User: The target is an acyl carrier protein from Actinomycetes: MPESTTGLRERVTGIISDQFDVPSERIRPEATFADLDLDSLALIELAAVLEEELDVQVTDQSVTMNDTLGKVLELLEAKGAAS

The starting nanobody is: QVQLQESGGGSVQAGGSLRLSCVASGSIFRPNIMDWYRQAPGKQRELVAGITSTGFSAYGDFVKGRFTISRDNAKNTVYLQMDSLKPEDTAVYYCAARFRPGKGRFVPYWGHGTQVTVSS

Modelled complex:
Amino acid sequence: MPESTTGLRERVTGIISDQFDVPSERIRPEATFADLDLDSLALIELAAVLEEELDVQVTDQSVTMNDTLGKVLELLEAKGAAS
Amino acid sequence: QVQLQESGGGSVQAGGSLRLSCVASGSIFRPNIMDWYRQAPGKQRELVAGITSTGFSAYGDFVKGRFTISRDNAKNTVYLQMDSLKPEDTAVYYCAARFRPGKGRFVPYWGHGTQVTVSS
């Protein structure tokens, strides 16, 4: 895995764990959101929290429950964080 | 008080299209999320689509690419373009606006709903 996603992975894992009460050991890049028992409402809420907490602007993106955490991390990495 | 006003519902033939609109008013804050739900008689309310203020969207599995959600933040308005409508899409469609006070859970406000009827 790229070194640039390690710190981001930890932050996103913490957000998912805190917001949705998902044990952090289940939150892995290969897991789909469905694997974490998150529905489409939870996914929309997660996106809103990530945008706010990470100060990123991710527009015109669509993610489904069948997508993985790894895909979301790649999308966030591509948008970058403010310096 | 937050108020939501849906419009654009009505009756169409199967295969037709409708565009729903919903305007949120009564808050100085932009809703974090705006979404559409639907409820048919005898069924549970189910998520159709939701969209964040930055444009992240998600859809219920039954949509299968037939509906498109979009949002105009300047007008606090969410839209649902519904294409290839089927009789199974007949329901009352509800708009919701959701806010996150502090770093807590999201709090929803609901519209009164607009009827969509699709006949074969």
């Amino acid at each position: 895995m790229p070194e640039s996603t390690t710190g981001l992975r930890e932050r996103v894992t913490g957000i998912i764990s805190d917001q949705f009460d998902v044990p952090s050991e289940r939150i892995r890049p290969e897991a789909t959101f469905a694997d974490l028992d998150l529905d489409s409402l939870a996914l929309i809420e997660l996106a809103a929290v990530l945008e706010e907490e990470l100060d990123v602007q991710v527009t015109d993106q669509s993610v489904t429950m069948n997508d993985t955490l790894g895909k979301v991390l790649e999308l966030l990495e591509a948008k970058g964080a403010a310096s | 008080q937050v108020q939501l006003q849906e419009s654009g519902g009505g009756s169409v033939q199967a295969g037709g299209s409708l565009r729903l609109s919903c305007v949120a008013s009564g808050s100085i804050f932009r809703p974090n999320i705006m979404d559409w739900y639907r409820q048919a008689p005898g069924k549970q309310r189910e998520l159709v689509a939701g969209i964040t203020s930055t444009g992240f969207s998600a859809y219920g599995d039954f949509v299968k690419g037939r509906f498109t959600i979009s949002r105009d933040n300047a007008k606090n308005t969410v839209y649902l373009q519904m294409d290839s409508l089927k009789p199974e899409d007949t329901a009352v469609y509800y708009c919701a606006a959701r806010f996150r006070p502090g770093k807590g859970r999201f709090v929803p406000y609901w519209g009164h709903g607009t009827q969509v009827t699709v006949s074969s």

Where do they meet?

Reply: On an acidic helical face of the target, with hydrophobic I44, A47, A48 and V49, and on the neighboring stretch from Q57 to V63. These structures and all binding effects are a model's predictions, not measurements. Numbering is sequential along each chain; mutated residues are the nanobody's, and their partners the target's.

User: In CDR2, S53 has no steady partner, F56 packs against A47, V58 and Q61, and S57 pairs backbones with Q61. CDR3's K103 salt-bridges E53. True or false: S53Y+F56V+S57Y+K103R weakens predicted binding.

Reply: False; predicted binding tightens, making this the parent sequence. V56 reaches V63, Y57 packs along D60 to S62 and adds backbone pairing with V63, and the nanobody's G55 pairs with D60 and Q61. This strand-like pairing probably helps, though the mutations came together.

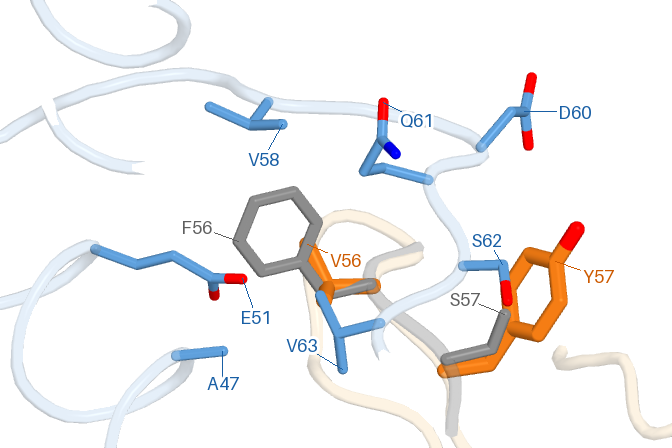
F56V+S57Y near target A47, V58 and D60 to V63, with old side chains gray, new ones orange and target residues blue. In every panel, a dashed line is a polar contact in that particular model; only those that persist from model to model count as bonds in the text.

User: G50 grazes I44, T54 hydrogen-bonds to E51 and V58, and F106 rests on E45, A48 and V49. Any binding benefit from G50Y+T54D+F106L?

Reply: None; it's a large predicted liability, with no reliable pose. Tyrosine may crowd I44, and aspartate may repel E51.

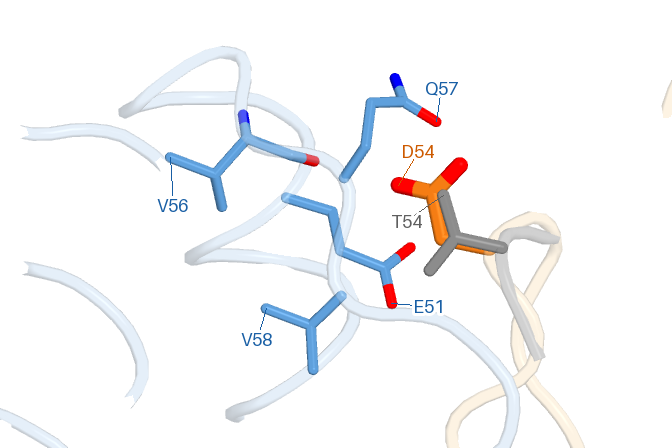
T54D overlaid on the parent's pose, near target E51, Q57 and V58.

User: I28 and P108 lack steady partners, while V56 and Y57 lie along the target's strand. Suppose I28T+V56F+Y57A+P108A were present. Would this be a poorer binder?

Reply: Yes, a poorer one is predicted. F56 packs widely, but A57 loses its backbone pairing, which may outweigh that.

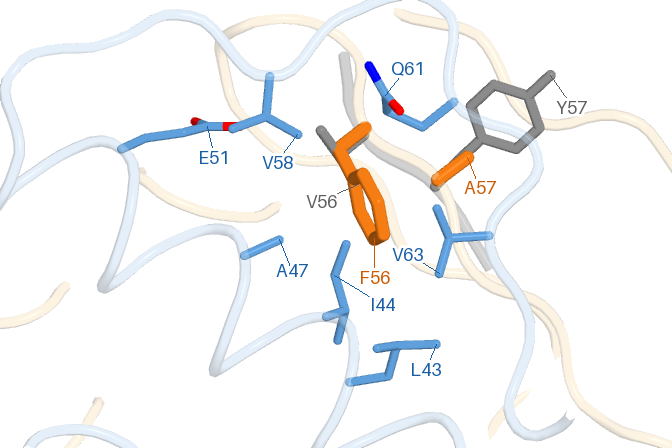
V56F+Y57A near target I44, A47, V58, Q61 and V63.

User: G55 and Y57 pair with the target's backbone, and R103 salt-bridges E53. Assuming G55D+Y57M+R103Q were built, would it beat the parent sequence?

Reply: Probably not; it's predicted to fall far short. The pairing and salt bridge vanish. D55 may repel the target's D60 or lack glycine's flexibility.

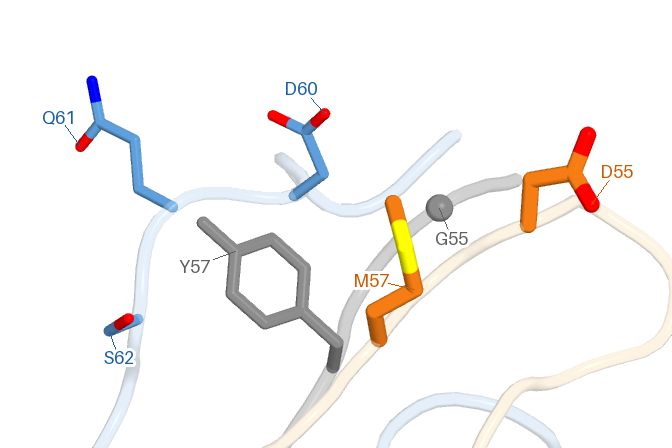
G55D+Y57M near target D60, Q61 and S62.

User: T52 packs on A47 and A48 and hydrogen-bonds to E51; V56 touches A47, V58 and V63; R98 and R103 salt-bridge E45 and E53. Describe how T52S+V56F+R98K+R103P binds.

Reply: More weakly than the parent sequence, as modelled. S52 keeps the hydrogen bond without the packing, and both salt bridges go. F56's added contact with Q61 apparently cannot compensate.

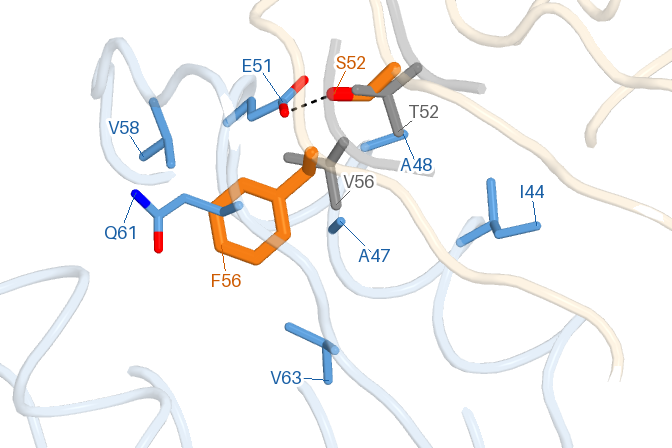
T52S+V56F near target A47, A48, E51, V58 and V63.

User: G50 sits by I44, G55 and Y57 pair with the strand, and F106 covers the helix. True or false: G50D+G55R+Y57W+F106V weakens predicted binding.

Reply: True, greatly, and no dependable pose emerges. Putting a charge beside hydrophobic I44 is one possible cause among several.

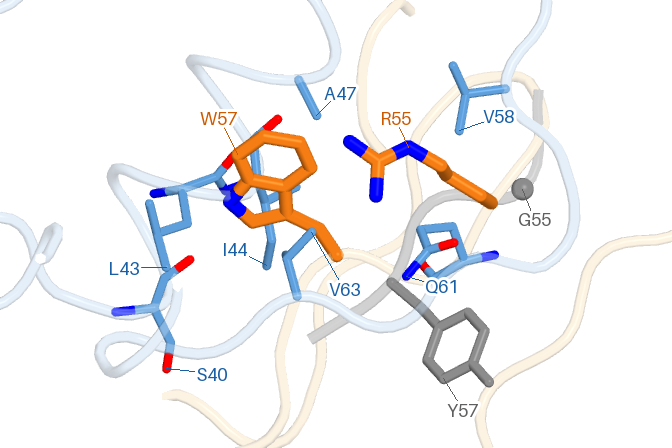
G55R+Y57W superimposed on the parent's pose, near target I44, V58, Q61 and V63.

User: D35 and G50 brush I44, T52 hydrogen-bonds to E51, and Y53 skims it. Any benefit from D35E+G50Y+T52L+Y53L?

Reply: None; predicted binding suffers badly and the pose is uncertain. Larger residues at 35, 50 and 52 may not fit against the helix.

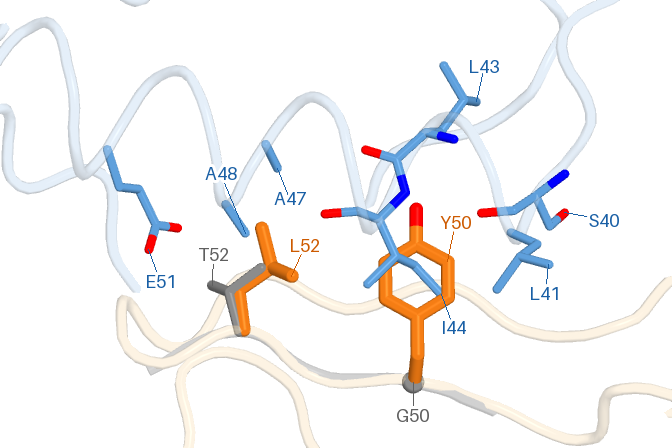
G50Y+T52L placed on the parent's pose, near target I44, A47, A48 and E51.

User: CDR1's I33 packs on I44, E45 and A48, Y59's backbone bonds to S40, and R100 salt-bridges E52 and E53. Would I33F+Y59S+R100W make a poorer binder?

Reply: Yes, far poorer in the prediction. F33 still packs and S59 keeps the backbone bond, but W100 cannot form salt bridges, and the nanobody's R98 and R103 lose theirs too. Lost charge pairing is the likely cost.

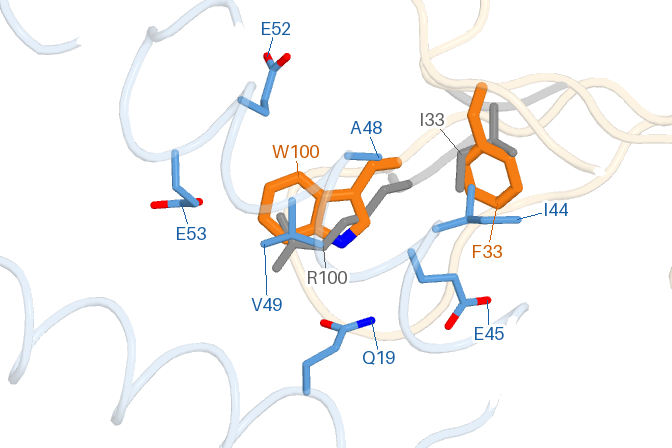
I33F+R100W near target I44, E45, A48, E52 and E53.

User: R103 salt-bridges E53. Would R103K alone beat the parent sequence?

Reply: Probably not; they're predicted to be even, so arginine stays. Lysine forms the same bridge, suggesting either positive residue serves.

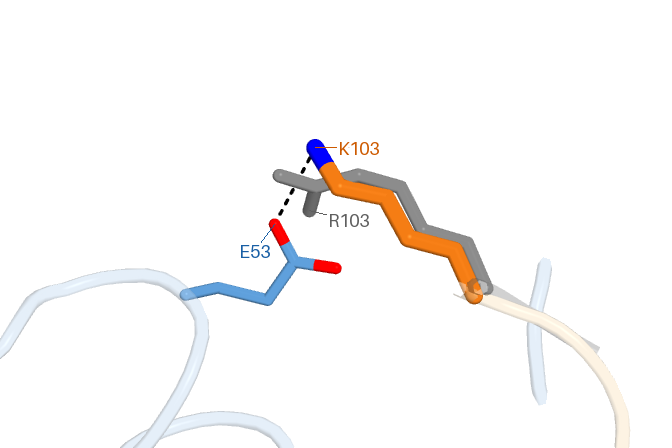
R103K beside target E53.

User: T54 hydrogen-bonds to E51 and V58's backbone, and touches Q57. Describe how T54L binds.

Reply: More tightly, by prediction, and it becomes the parent sequence. Leucine packs on E51, while its backbone bonds to E51 and D60. The hydroxyl seems dispensable when the backbone supplies bonds.

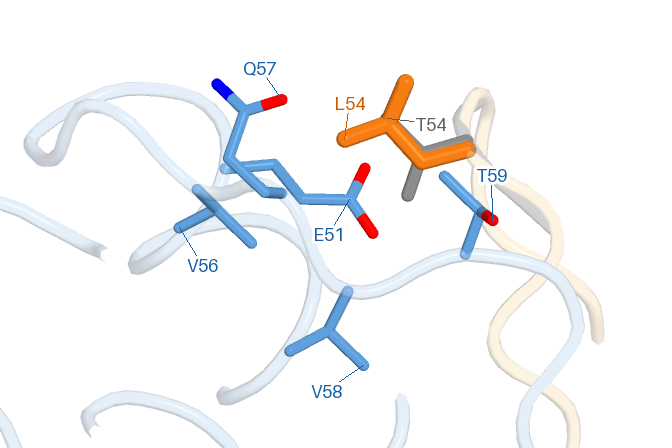
T54L near target E51, Q57, V58 and T59.

User: G50 borders I44, L54 bonds to E51 and D60, and G55 pairs with D60 and Q61. True or false: G50D+L54D+G55M weakens predicted binding.

Reply: True, by a wide margin, with no credible pose. Added acids plausibly suit this acidic surface poorly, and both glycines are gone.

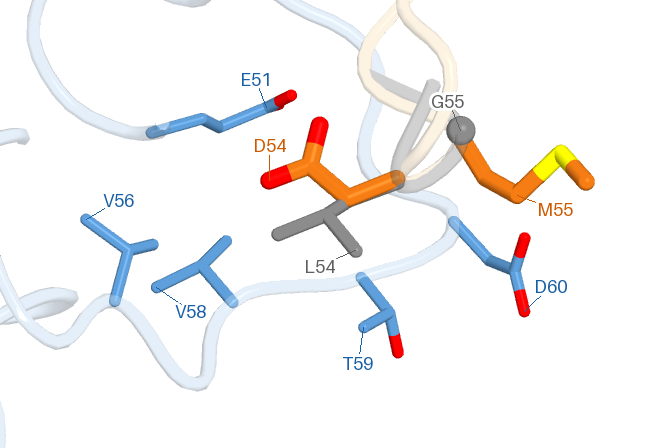
L54D+G55M overlaid on the parent's pose, near target E51, V58 and D60.

User: Y57 packs on Q61 and S62 and pairs with the backbone of Q61 and V63. Any benefit from Y57V?

Reply: None; it's a predicted liability. Valine merely grazes I44, and the pairing disappears. Tyrosine's packing probably helps hold the backbones together.

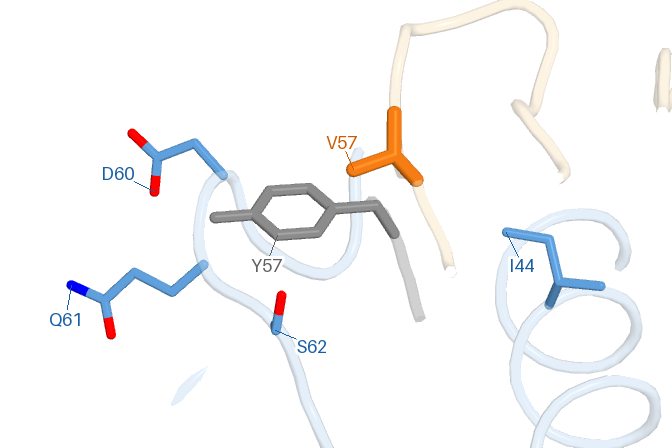
Y57V near target I44, Q61 and S62.

User: T52 bonds to E51, Y57 to the strand and Y59 to S40, while R103 now only brushes E53. Suppose T52V+Y57I+Y59H+R103G were present. A poorer binder?

Reply: Yes, a much poorer one is expected. V52 packs but has no hydroxyl for E51, and I57 and H59 lose their backbone bonds. These losses probably add up.

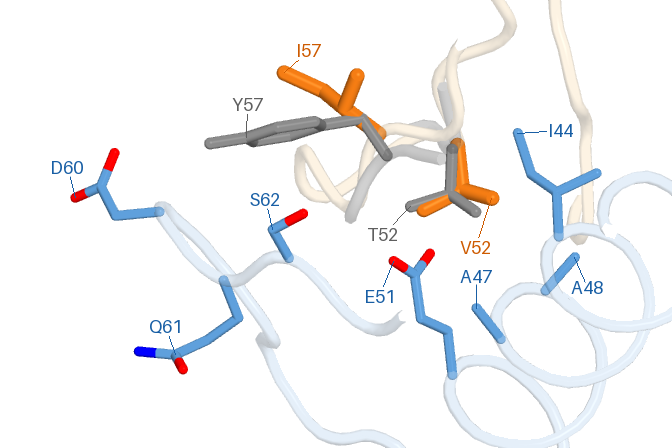
T52V+Y57I near target A48, E51, Q61 and S62.

User: N32 skims A48, Y57 lines the strand, and F106 covers E45, A48 and V49. Would N32L+Y57H+F106N beat the parent sequence?

Reply: Probably not; it's computed to fall far short, without a trustworthy pose. Polar asparagine may be a poor cover for A48 and V49.

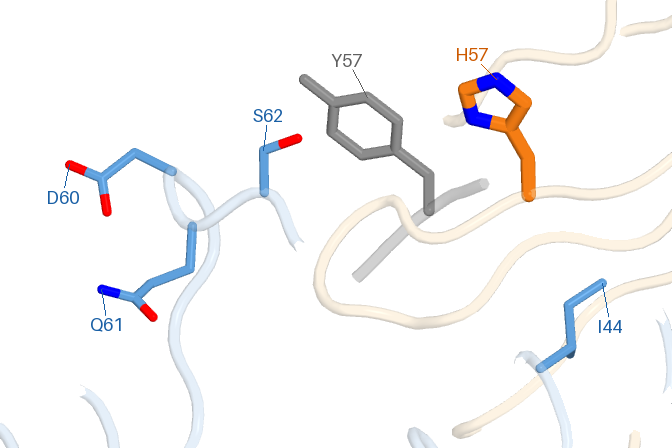
Y57H near target D60, Q61 and S62.

User: T52 contacts A47, A48 and E51, the nanobody's A58 packs on I44, and F106 sits beside E45. Describe how T52S+A58I+F106E binds.

Reply: Far more weakly, as modelled, with its placement unresolved. Glutamate could repel E45, and isoleucine could crowd I44.

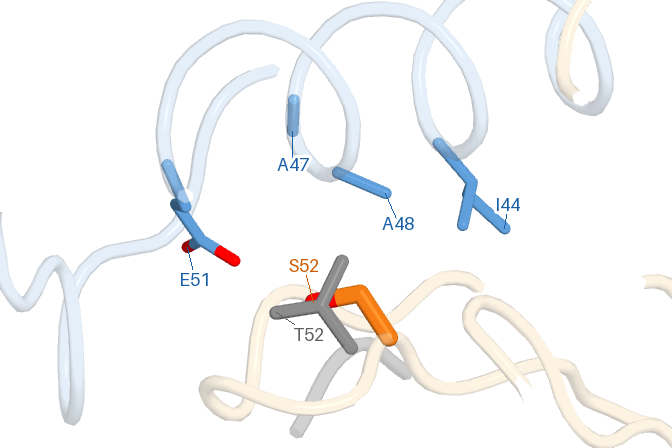
T52S near target A47, A48 and E51.

User: D35 grazes I44, V56 packs on A47 and V63, and G104 brushes Q19. True or false: D35M+V56L+G104S weakens predicted binding.

Reply: True, severely, and no convincing pose remains. The old contacts don't reveal why.

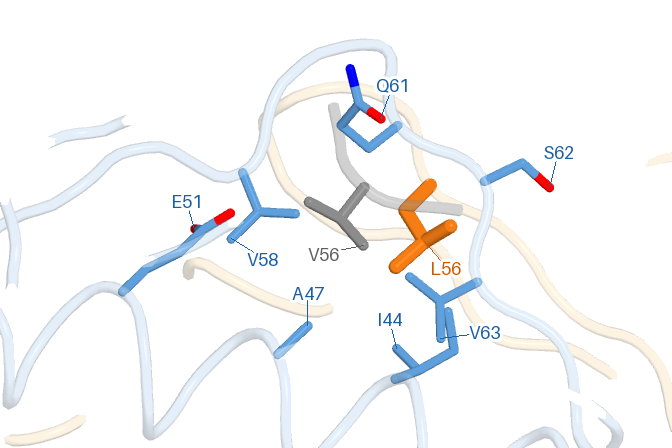
V56L near target A47, V58 and V63.

User: I33 packs on I44, E45 and A48, L54 contacts E51 and D60, and P101 has no steady partner. Any benefit from I33L+L54S+P101V?

Reply: Yes, a predicted benefit, and this becomes the parent sequence. L33 keeps the same partners, S54 bonds to E51 and V58's backbone, and V101 stays clear. The nanobody's T52, Y57 and R100 gain packing. Threonine made similar bonds at 54 and leucine improved on it, so serine's bonds alone don't explain the gain.

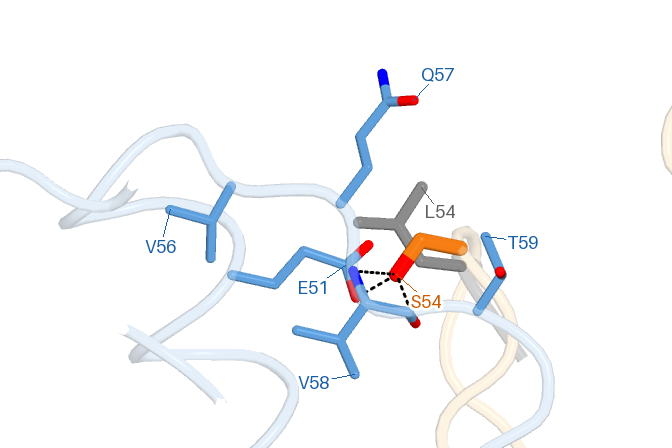
L54S near target E51, Q57 and V58.

User: L33 packs on I44, E45 and A48, V56 on A47, V58 and V63, and Y57 along D60 to S62. Would L33H+V56L+Y57R make a poorer binder?

Reply: Yes, far poorer by prediction. R57 keeps its backbone pairing, but H33 retains only I44, L56 loses V63, and the nanobody's G55 comes unpaired. Both helix packing and strand fit appear to suffer.

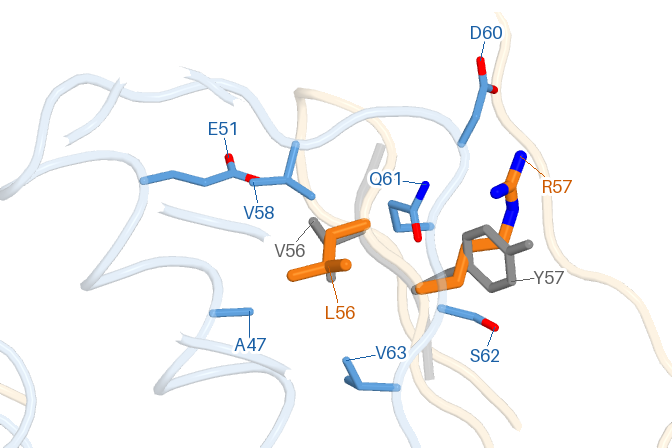
V56L+Y57R near target A47, V58 and D60 to V63.

User: Which design is best overall?

Reply: The one carrying I33L+S53Y+T54S+F56V+S57Y+P101V+K103R, predicted to bind far better than the start, with a confidently modelled interface: QVQLQESGGGSVQAGGSLRLSCVASGSIFRPNLMDWYRQAPGKQRELVAGITYSGVYAYGDFVKGRFTISRDNAKNTVYLQMDSLKPEDTAVYYCAARFRVGRGRFVPYWGHGTQVTVSS

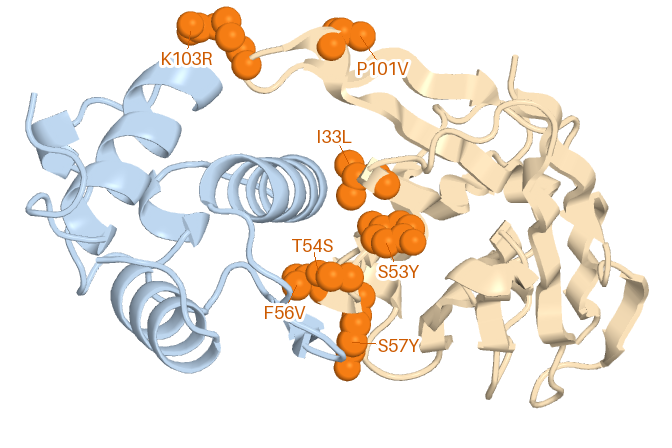
The final complex, target pale blue and nanobody pale orange, with side chains that differ from the start as orange spheres.

User: What does this target want from a binder?

Reply: The predictions favor a CDR2 that pairs with the target's D60 to V63 backbone, using G55, compact V56 and Y57. Tyrosine has the clearest support, since valine there is worse on its own. Near the target's E51, they favor the nanobody's T52 with serine or leucine at 54.

Over the helix, they favor aliphatic 33, aromatic F106 and small residues at 50 and 58, with R98 and R100 meeting the target's E45, E52 and E53. Position 103 takes arginine or lysine.

They argue against added acids, removing CDR3's positive charges, and replacing G50, G55 or F106, although those mutations always came in groups, leaving individual blame uncertain.